Nanobody edits and their predicted effects on binding to a Bacillota N-acetyltransferase

The target was an N-acetyltransferase from Bacillota, possibly a single domain of it: MNIVYEENNKRVAAYDGENLIGESKYNEFNDIWAANHTFVEPEYKGKGIAKQMLVTLVDAARQKGKKIRPICPFIKDQFEKNEGWSDVKYSGR

The starting nanobody, numbered sequentially like the target, was: QVQLQESGGGLVQAGGSLRLSCAASGSISDNDPVTWYRQAPGKQREWVATMLAFGNKQYASSVEGRFTLSRDNAKNTVYLQMNSLKPEDTAVYYCNLLTDDGSYWGQGTQVTVSS

Co-folded model of the target and the binder:
Amino acid sequence: MNIVYEENNKRVAAYDGENLIGESKYNEFNDIWAANHTFVEPEYKGKGIAKQMLVTLVDAARQKGKKIRPICPFIKDQFEKNEGWSDVKYSGR
Amino acid sequence: QVQLQESGGGLVQAGGSLRLSCAASGSISDNDPVTWYRQAPGKQREWVATMLAFGNKQYASSVEGRFTLSRDNAKNTVYLQMNSLKPEDTAVYYCNLLTDDGSYWGQGTQVTVSS
Repeated sequence: MNIVYEENNKRVAAYDGENLIGESKYNEFNDIWAANHTFVEPEYKGKGIAKQMLVTLVDAARQKGKKIRPICPFIKDQFEKNEGWSDVKYSGR
Repeated sequence: QVQLQESGGGLVQAGGSLRLSCAASGSISDNDPVTWYRQAPGKQREWVATMLAFGNKQYASSVEGRFTLSRDNAKNTVYLQMNSLKPEDTAVYYCNLLTDDGSYWGQGTQVTVSS
């Protein structure tokens, strides 16, 4: 299983072999990544894949000097629980 | 509740190596990311590297090729092997464990690289 930041697709993707089994997508506006979609195939839930994709997205945003606006419910919840991401959280509305 | 303890820091000359350890008081799930941060005096905390599940590892561009993550599940420990150290690597190094219940931080270990 492999979790990959795909810049051209504006997402982090999870693969089981060749099969796409999850993704976390964002829309980019200037220096803001609006993180609005997180999906994991039902049979792959409970394995921490959504969290792994989110950490990968956060790390990519750091490397590119971007801020994340959490929009989807999963990502909003995770940002509330992890003060370690305050450096990449977009503080506006 | 999990407690984390960093160790392995110290004083080293430029070009040298150190291995940091982040030891947890209980089992670490492979699904719980472990992240190394560092903070130099007067600077903001900087992301260094993240250990993910399934053999996935991410590194900041400033350390890629020089630092290597590994883990020993029997010891509930994640390691950061730091090679080719530079004076700019001088900082307190912290590990963070992100669980479903929240995030946990260690107390930090000092790394000082002299020229």

All structures and binding changes described here came from computational prediction, and none was observed experimentally.

The first mutant put isoleucine in place of Phe54 in CDR2 and was a poorer predicted binder than the starting design, which remained the template. Phe54 had rested against target Met1, whereas the mutant could not be placed reliably. A side chain branching so near the backbone may have fitted badly here.

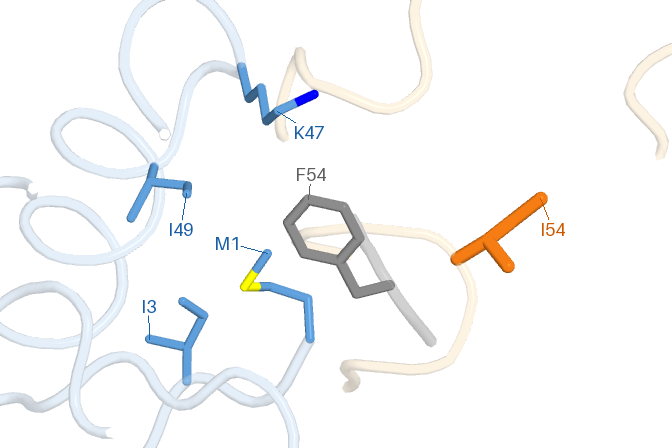
Isoleucine in place of Phe54 near target Met1 and Ile3, with the old side chain gray, the new one orange and target residues blue. Throughout, dashed lines are the polar contacts of just the one model drawn; only those that persist from model to model count as bonds in the text.

With arginine in place of Thr50, histidine in place of Leu52 and glutamate in place of Asn56, all in CDR2, computed binding went down. Thr50 and Leu52 had covered target Val55, and Thr50 had hydrogen-bonded to target Asp59; Asn56 was peripheral. Burying polar groups against valine may have been costly, but no dependable complex emerged to distinguish the edits.

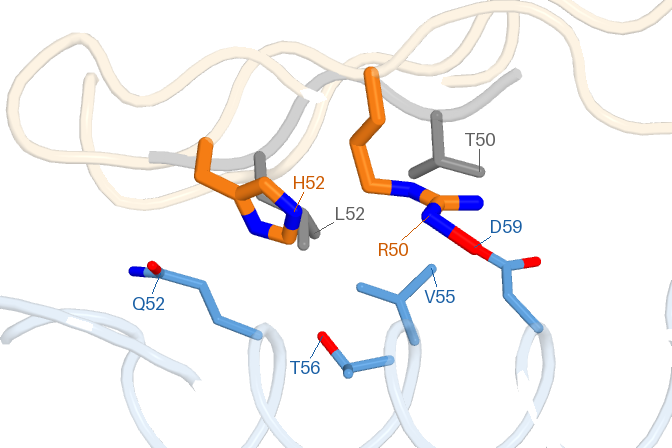
Arginine at 50 and histidine at 52, with target Gln52, Val55, Thr56 and Asp59.

Aspartate in place of Asn31 in CDR1 left computed binding about the same, and the template was kept. The residue lost its contacts with target Lys47 and Gly48 but retained its backbone hydrogen bond to target Gln52, suggesting that the side chain contributed little.

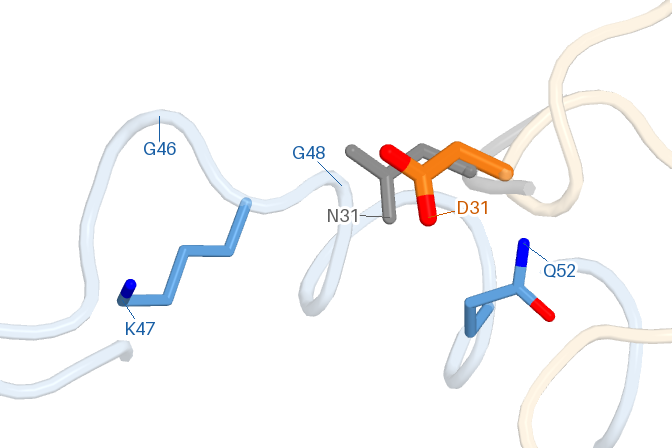
Aspartate in place of Asn31, with target Lys47, Gly48 and Gln52.

Tyrosine in place of Pro33 in CDR1 was predicted to impair binding. The proline had sat against Lys51 and Val55 on a target helix. The mutant's position was uncertain, but the large ring may have crowded that surface.

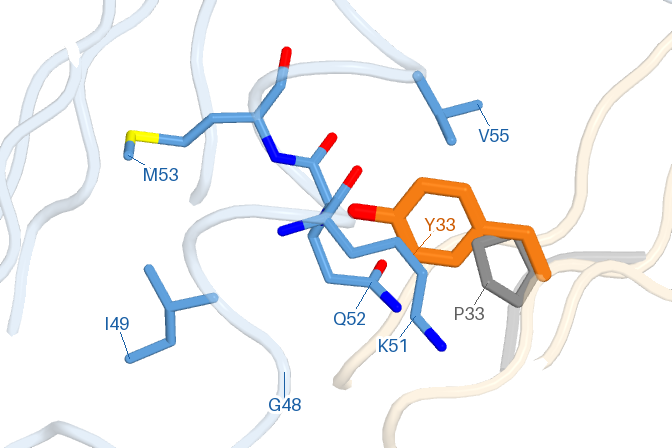
Tyrosine in place of Pro33, laid onto the template's pose beside target Lys51, Gln52 and Val55.

Isoleucine in place of Phe54, arginine in place of Gln58 (CDR2) and glutamine in place of Ser103 (CDR3) together gave a poorer predicted binder, with no reliable placement. Gln58 and Ser103 had only grazed the target. Because Ile54 was unfavorable alone, little could be concluded about the other edits.

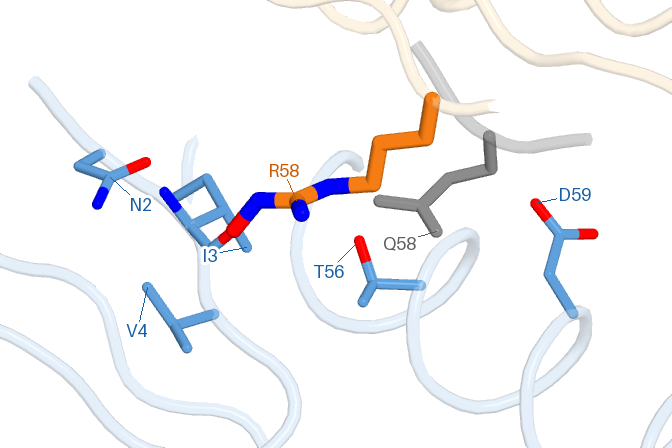
Arginine in place of Gln58, with target Ile3, Thr56 and Asp59.

Asparagine in place of Gln58 was predicted to improve binding greatly, and this mutant became the template. Where glutamine had only brushed target Thr56 and Asp59, asparagine lay against Asp59 and hydrogen-bonded to it. The shorter side chain apparently held its amide at a suitable distance from the carboxylate. Framework Arg45 also gained a salt bridge to target Glu83.

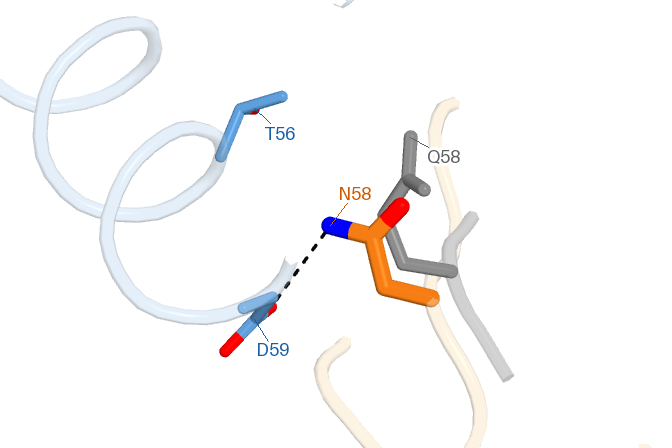
Asparagine in place of Gln58, with target Thr56 and Asp59.

Serine in place of Ala53 in CDR2 made no appreciable difference to computed binding and was not retained. The backbone hydrogen bond to target Gln52 persisted, while alanine's packing against that residue was exchanged for a hydroxyl hydrogen bond, seemingly an even trade.

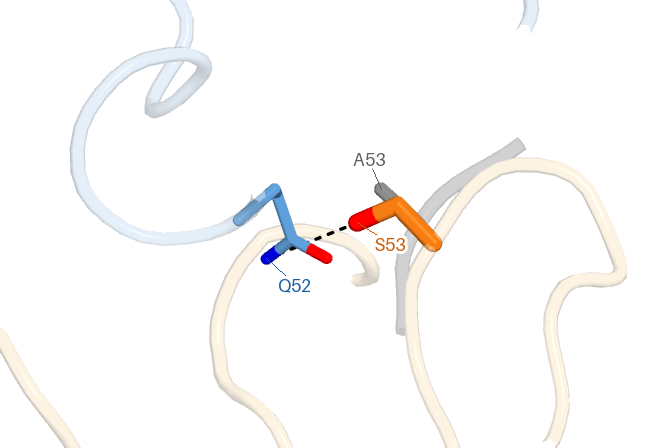
Serine in place of Ala53, with target Gln52.

Computed binding was also essentially unchanged with leucine in place of Phe54, so the template stood. Leucine lay against target Met1 as the ring had, suggesting that a suitably shaped aliphatic group could supply this contact.

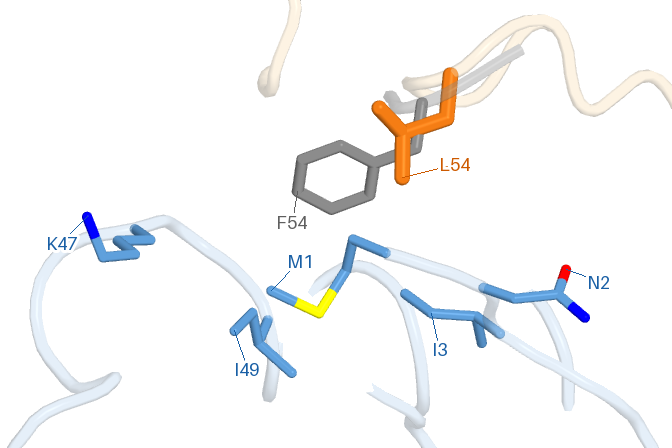
Leucine in place of Phe54, with target Met1, Ile3 and Ile49.

Threonine in place of Ala53 and tyrosine in place of Phe54 yielded a better predicted binder, the new template. Thr53 preserved alanine's contacts with target Gln52. Tyr54 reached target Ile3 as well as Met1 and hydrogen-bonded to the backbone of target Lys47. This wider reach offered a plausible explanation, although the edits were not tested separately.

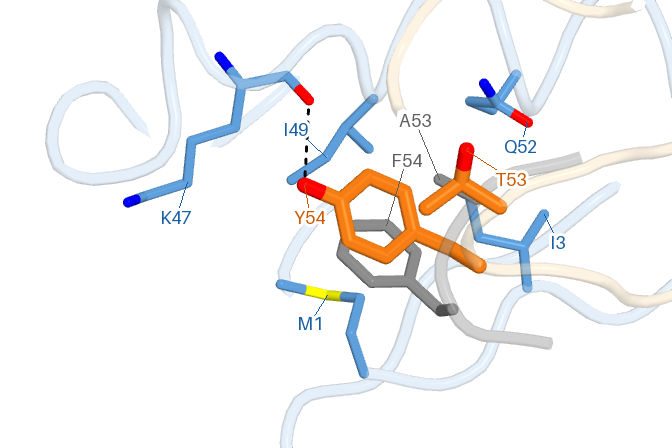
Threonine at 53 and tyrosine at 54, with target Met1, Ile3, Lys47 and Gln52.

Histidine in place of Thr53 had little effect on computed binding and was set aside. Packing against target Gln52 disappeared but the backbone hydrogen bond survived, again pointing to the main chain as this position's principal contribution.

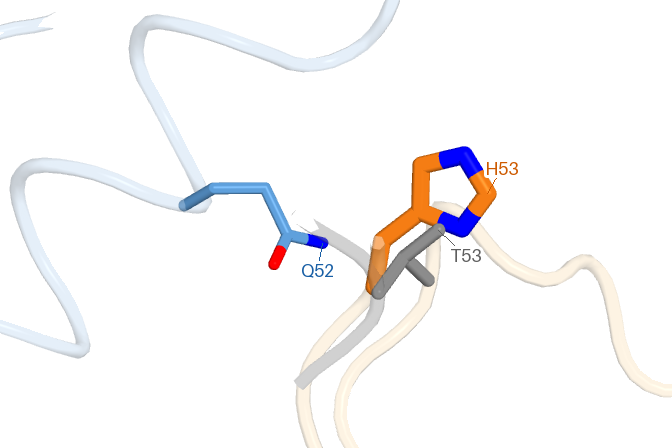
Histidine in place of Thr53, with target Gln52.

With serine in place of Asp30 (CDR1), tryptophan in place of Tyr54 and glutamine in place of Thr99 (CDR3), computed binding went up, and all three edits entered the template. Trp54 gave up the hydrogen bond to target Lys47 but spread across target Met1, Ile3, Ile49 and Gln52. The broad indole probably suited this largely hydrophobic patch. Ser30 and Gln99 made little contact, though their contributions could not be excluded.

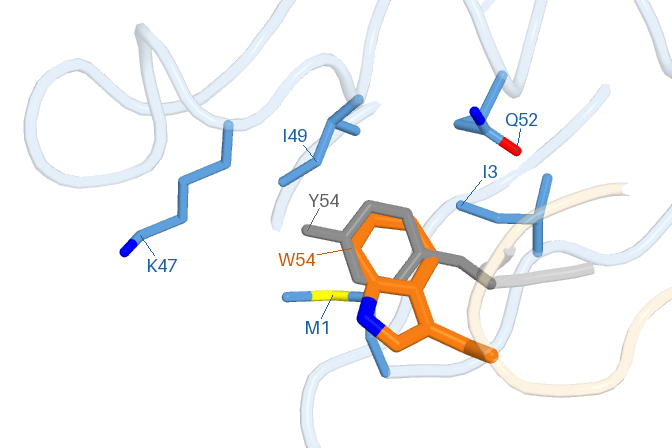
Tryptophan in place of Tyr54, with target Met1, Ile3, Ile49 and Gln52.

Glutamate in place of Asp32 (CDR1), combined with proline in place of Leu98 (CDR3), was predicted to impair binding severely. Glu32 maintained the salt bridge to target Lys51. Leu98 had spanned target Lys51, Asn82 and Trp85, whereas proline reached only Trp85. Lost packing or an altered loop backbone could have been responsible, but neither edit was isolated.

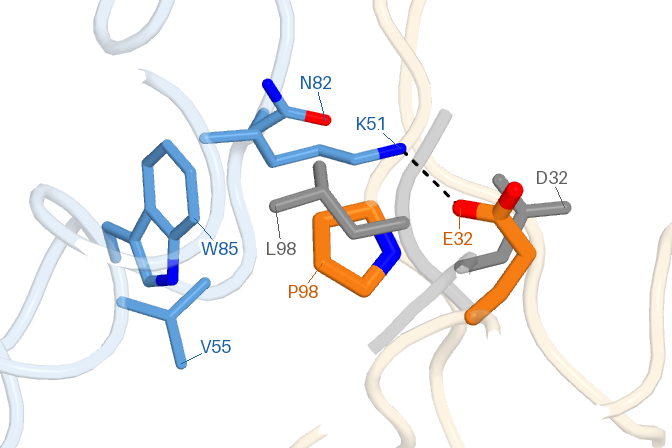
Glutamate at 32 and proline at 98, with target Lys51, Asn82 and Trp85.

Histidine in place of Leu52, this time alone, produced a much poorer predicted binder. Leucine had lain against target Gln52 and Val55. Histidine kept Val55 but left Gln52, touching target Thr56 and hydrogen-bonding to target Asp59. The added bond apparently could not compensate for losing a well-fitted nonpolar side chain.

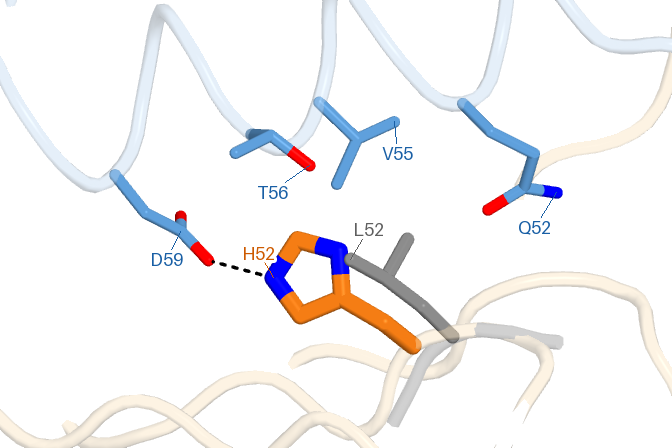
Histidine in place of Leu52, with target Gln52, Val55, Thr56 and Asp59.

Alanine in place of Thr53, phenylalanine in place of Trp54 and leucine in place of Asn58 sent computed binding sharply down. No trustworthy complex was obtained. Phenylalanine offered less surface for the patch around target Ile3, and leucine could not hydrogen-bond to target Asp59; either may have mattered.

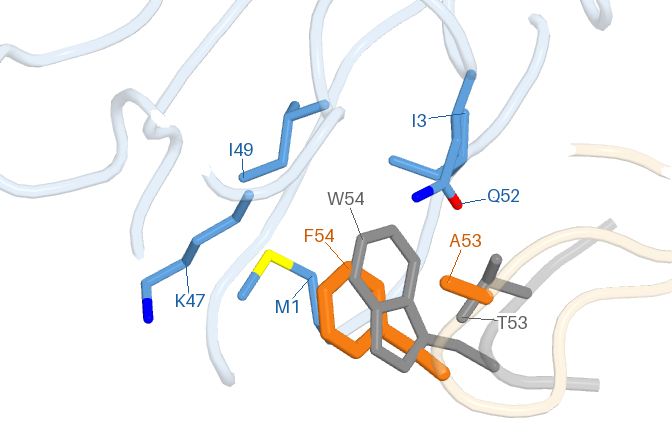
Alanine at 53 and phenylalanine at 54, with target Met1, Ile3, Ile49 and Gln52.

Arginine in place of each of Tyr59 (CDR2), Asp101 and Ser103 (both CDR3) made a far poorer predicted binder, again without a credible placement. Tyr59 had bonded through its backbone to target Gln63, Ser103 had hydrogen-bonded to target Asn82, and Asp101 had skirted target Lys81. Added bulk and positive charge near that lysine may have been unfavorable.

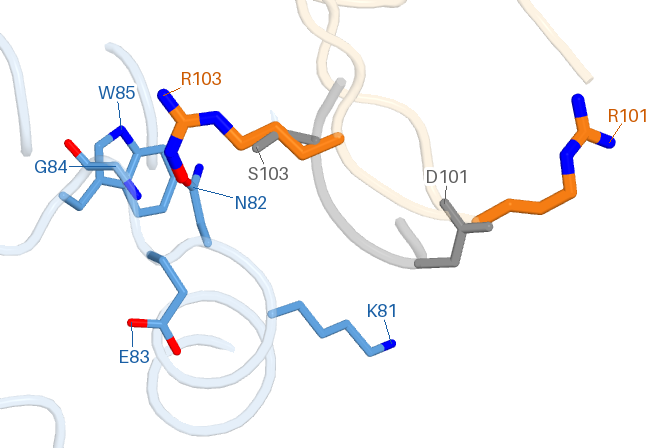
Arginines at 101 and 103, with target Lys81, Asn82 and Glu83.

Alanine in place of Thr53, on its own, was predicted to improve binding and was adopted into the template. It kept the backbone hydrogen bond to target Gln52 and replaced threonine's side-chain bond with packing. Binder Asn56 gained contacts with target Asn2 and Ile3 and a hydrogen bond to the Met1 backbone. With Trp54 alongside, the smaller residue may have let CDR2 settle closer.

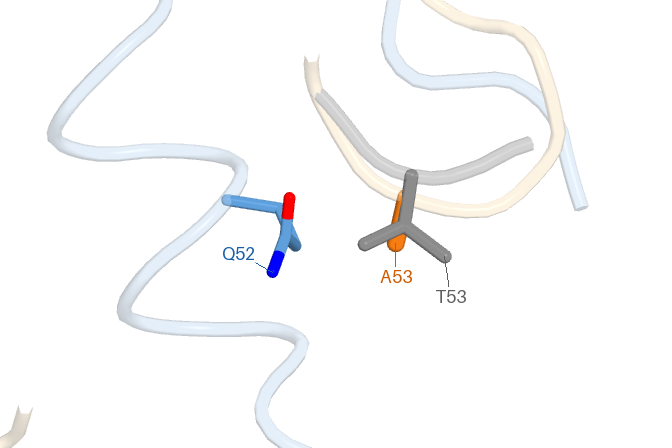
Alanine in place of Thr53, with target Gln52.

Isoleucine in place of Leu52, glutamine in place of Asn58 and glutamine in place of Asp100 (CDR3) lowered computed binding substantially. Ile52 preserved leucine's contacts, but Gln58 lost the hydrogen bond to target Asp59, and Gln100 lost both the salt bridge to target Lys51 and a backbone bond to target Gln78. The earlier comparison at position 58 implicated that edit, and the missing charge may have added to the decline.

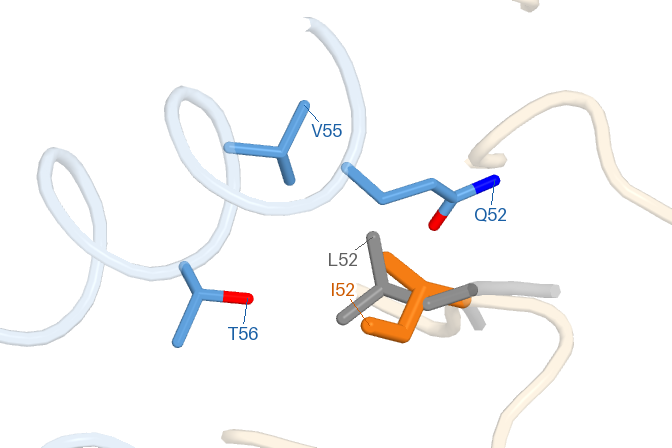
Isoleucine in place of Leu52, with target Gln52, Val55 and Thr56.

The best design was therefore the template with Ala53 restored, a far better predicted binder than the start, with a confidently modelled interface. It carried Ser30, Trp54, Asn58 and Gln99.

Its sequence was: QVQLQESGGGLVQAGGSLRLSCAASGSISSNDPVTWYRQAPGKQREWVATMLAWGNKNYASSVEGRFTLSRDNAKNTVYLQMNSLKPEDTAVYYCNLLQDDGSYWGQGTQVTVSS

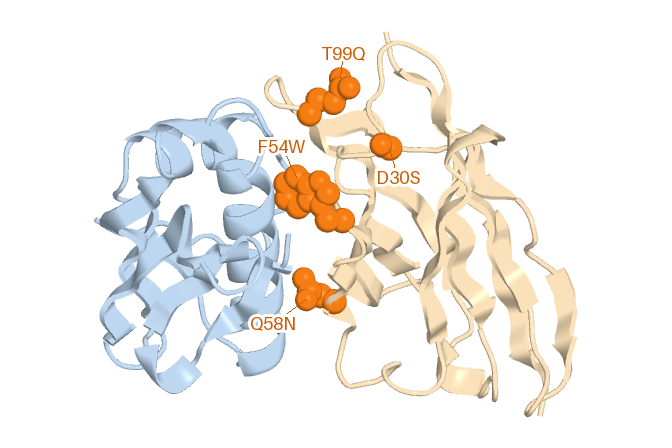
The final complex, with the target pale blue, the binder pale orange and side chains differing from the start as orange spheres.

Overall, the predictions favored a binder with a short amide at 58 to meet target Asp59, a broad aromatic at 54 over target Met1, Ile3 and Ile49, and alanine at 53 with its backbone bonded to target Gln52. They also favored keeping Pro33 and Leu52 against target Val55. Evidence was less direct for leucine at 98 beside target Trp85 and for acidic residues at 32 and 100 flanking target Lys51. Framework Tyr37, Arg45, Trp47 and Trp105 engaged target Asp59, Arg62, Gln63 and Glu83 but were never varied. The predictions argued against tyrosine at 33, histidine at 52, isoleucine at 54 and glutamine at 58 and, from combined edits only, against proline at 98 and added arginines around the interface.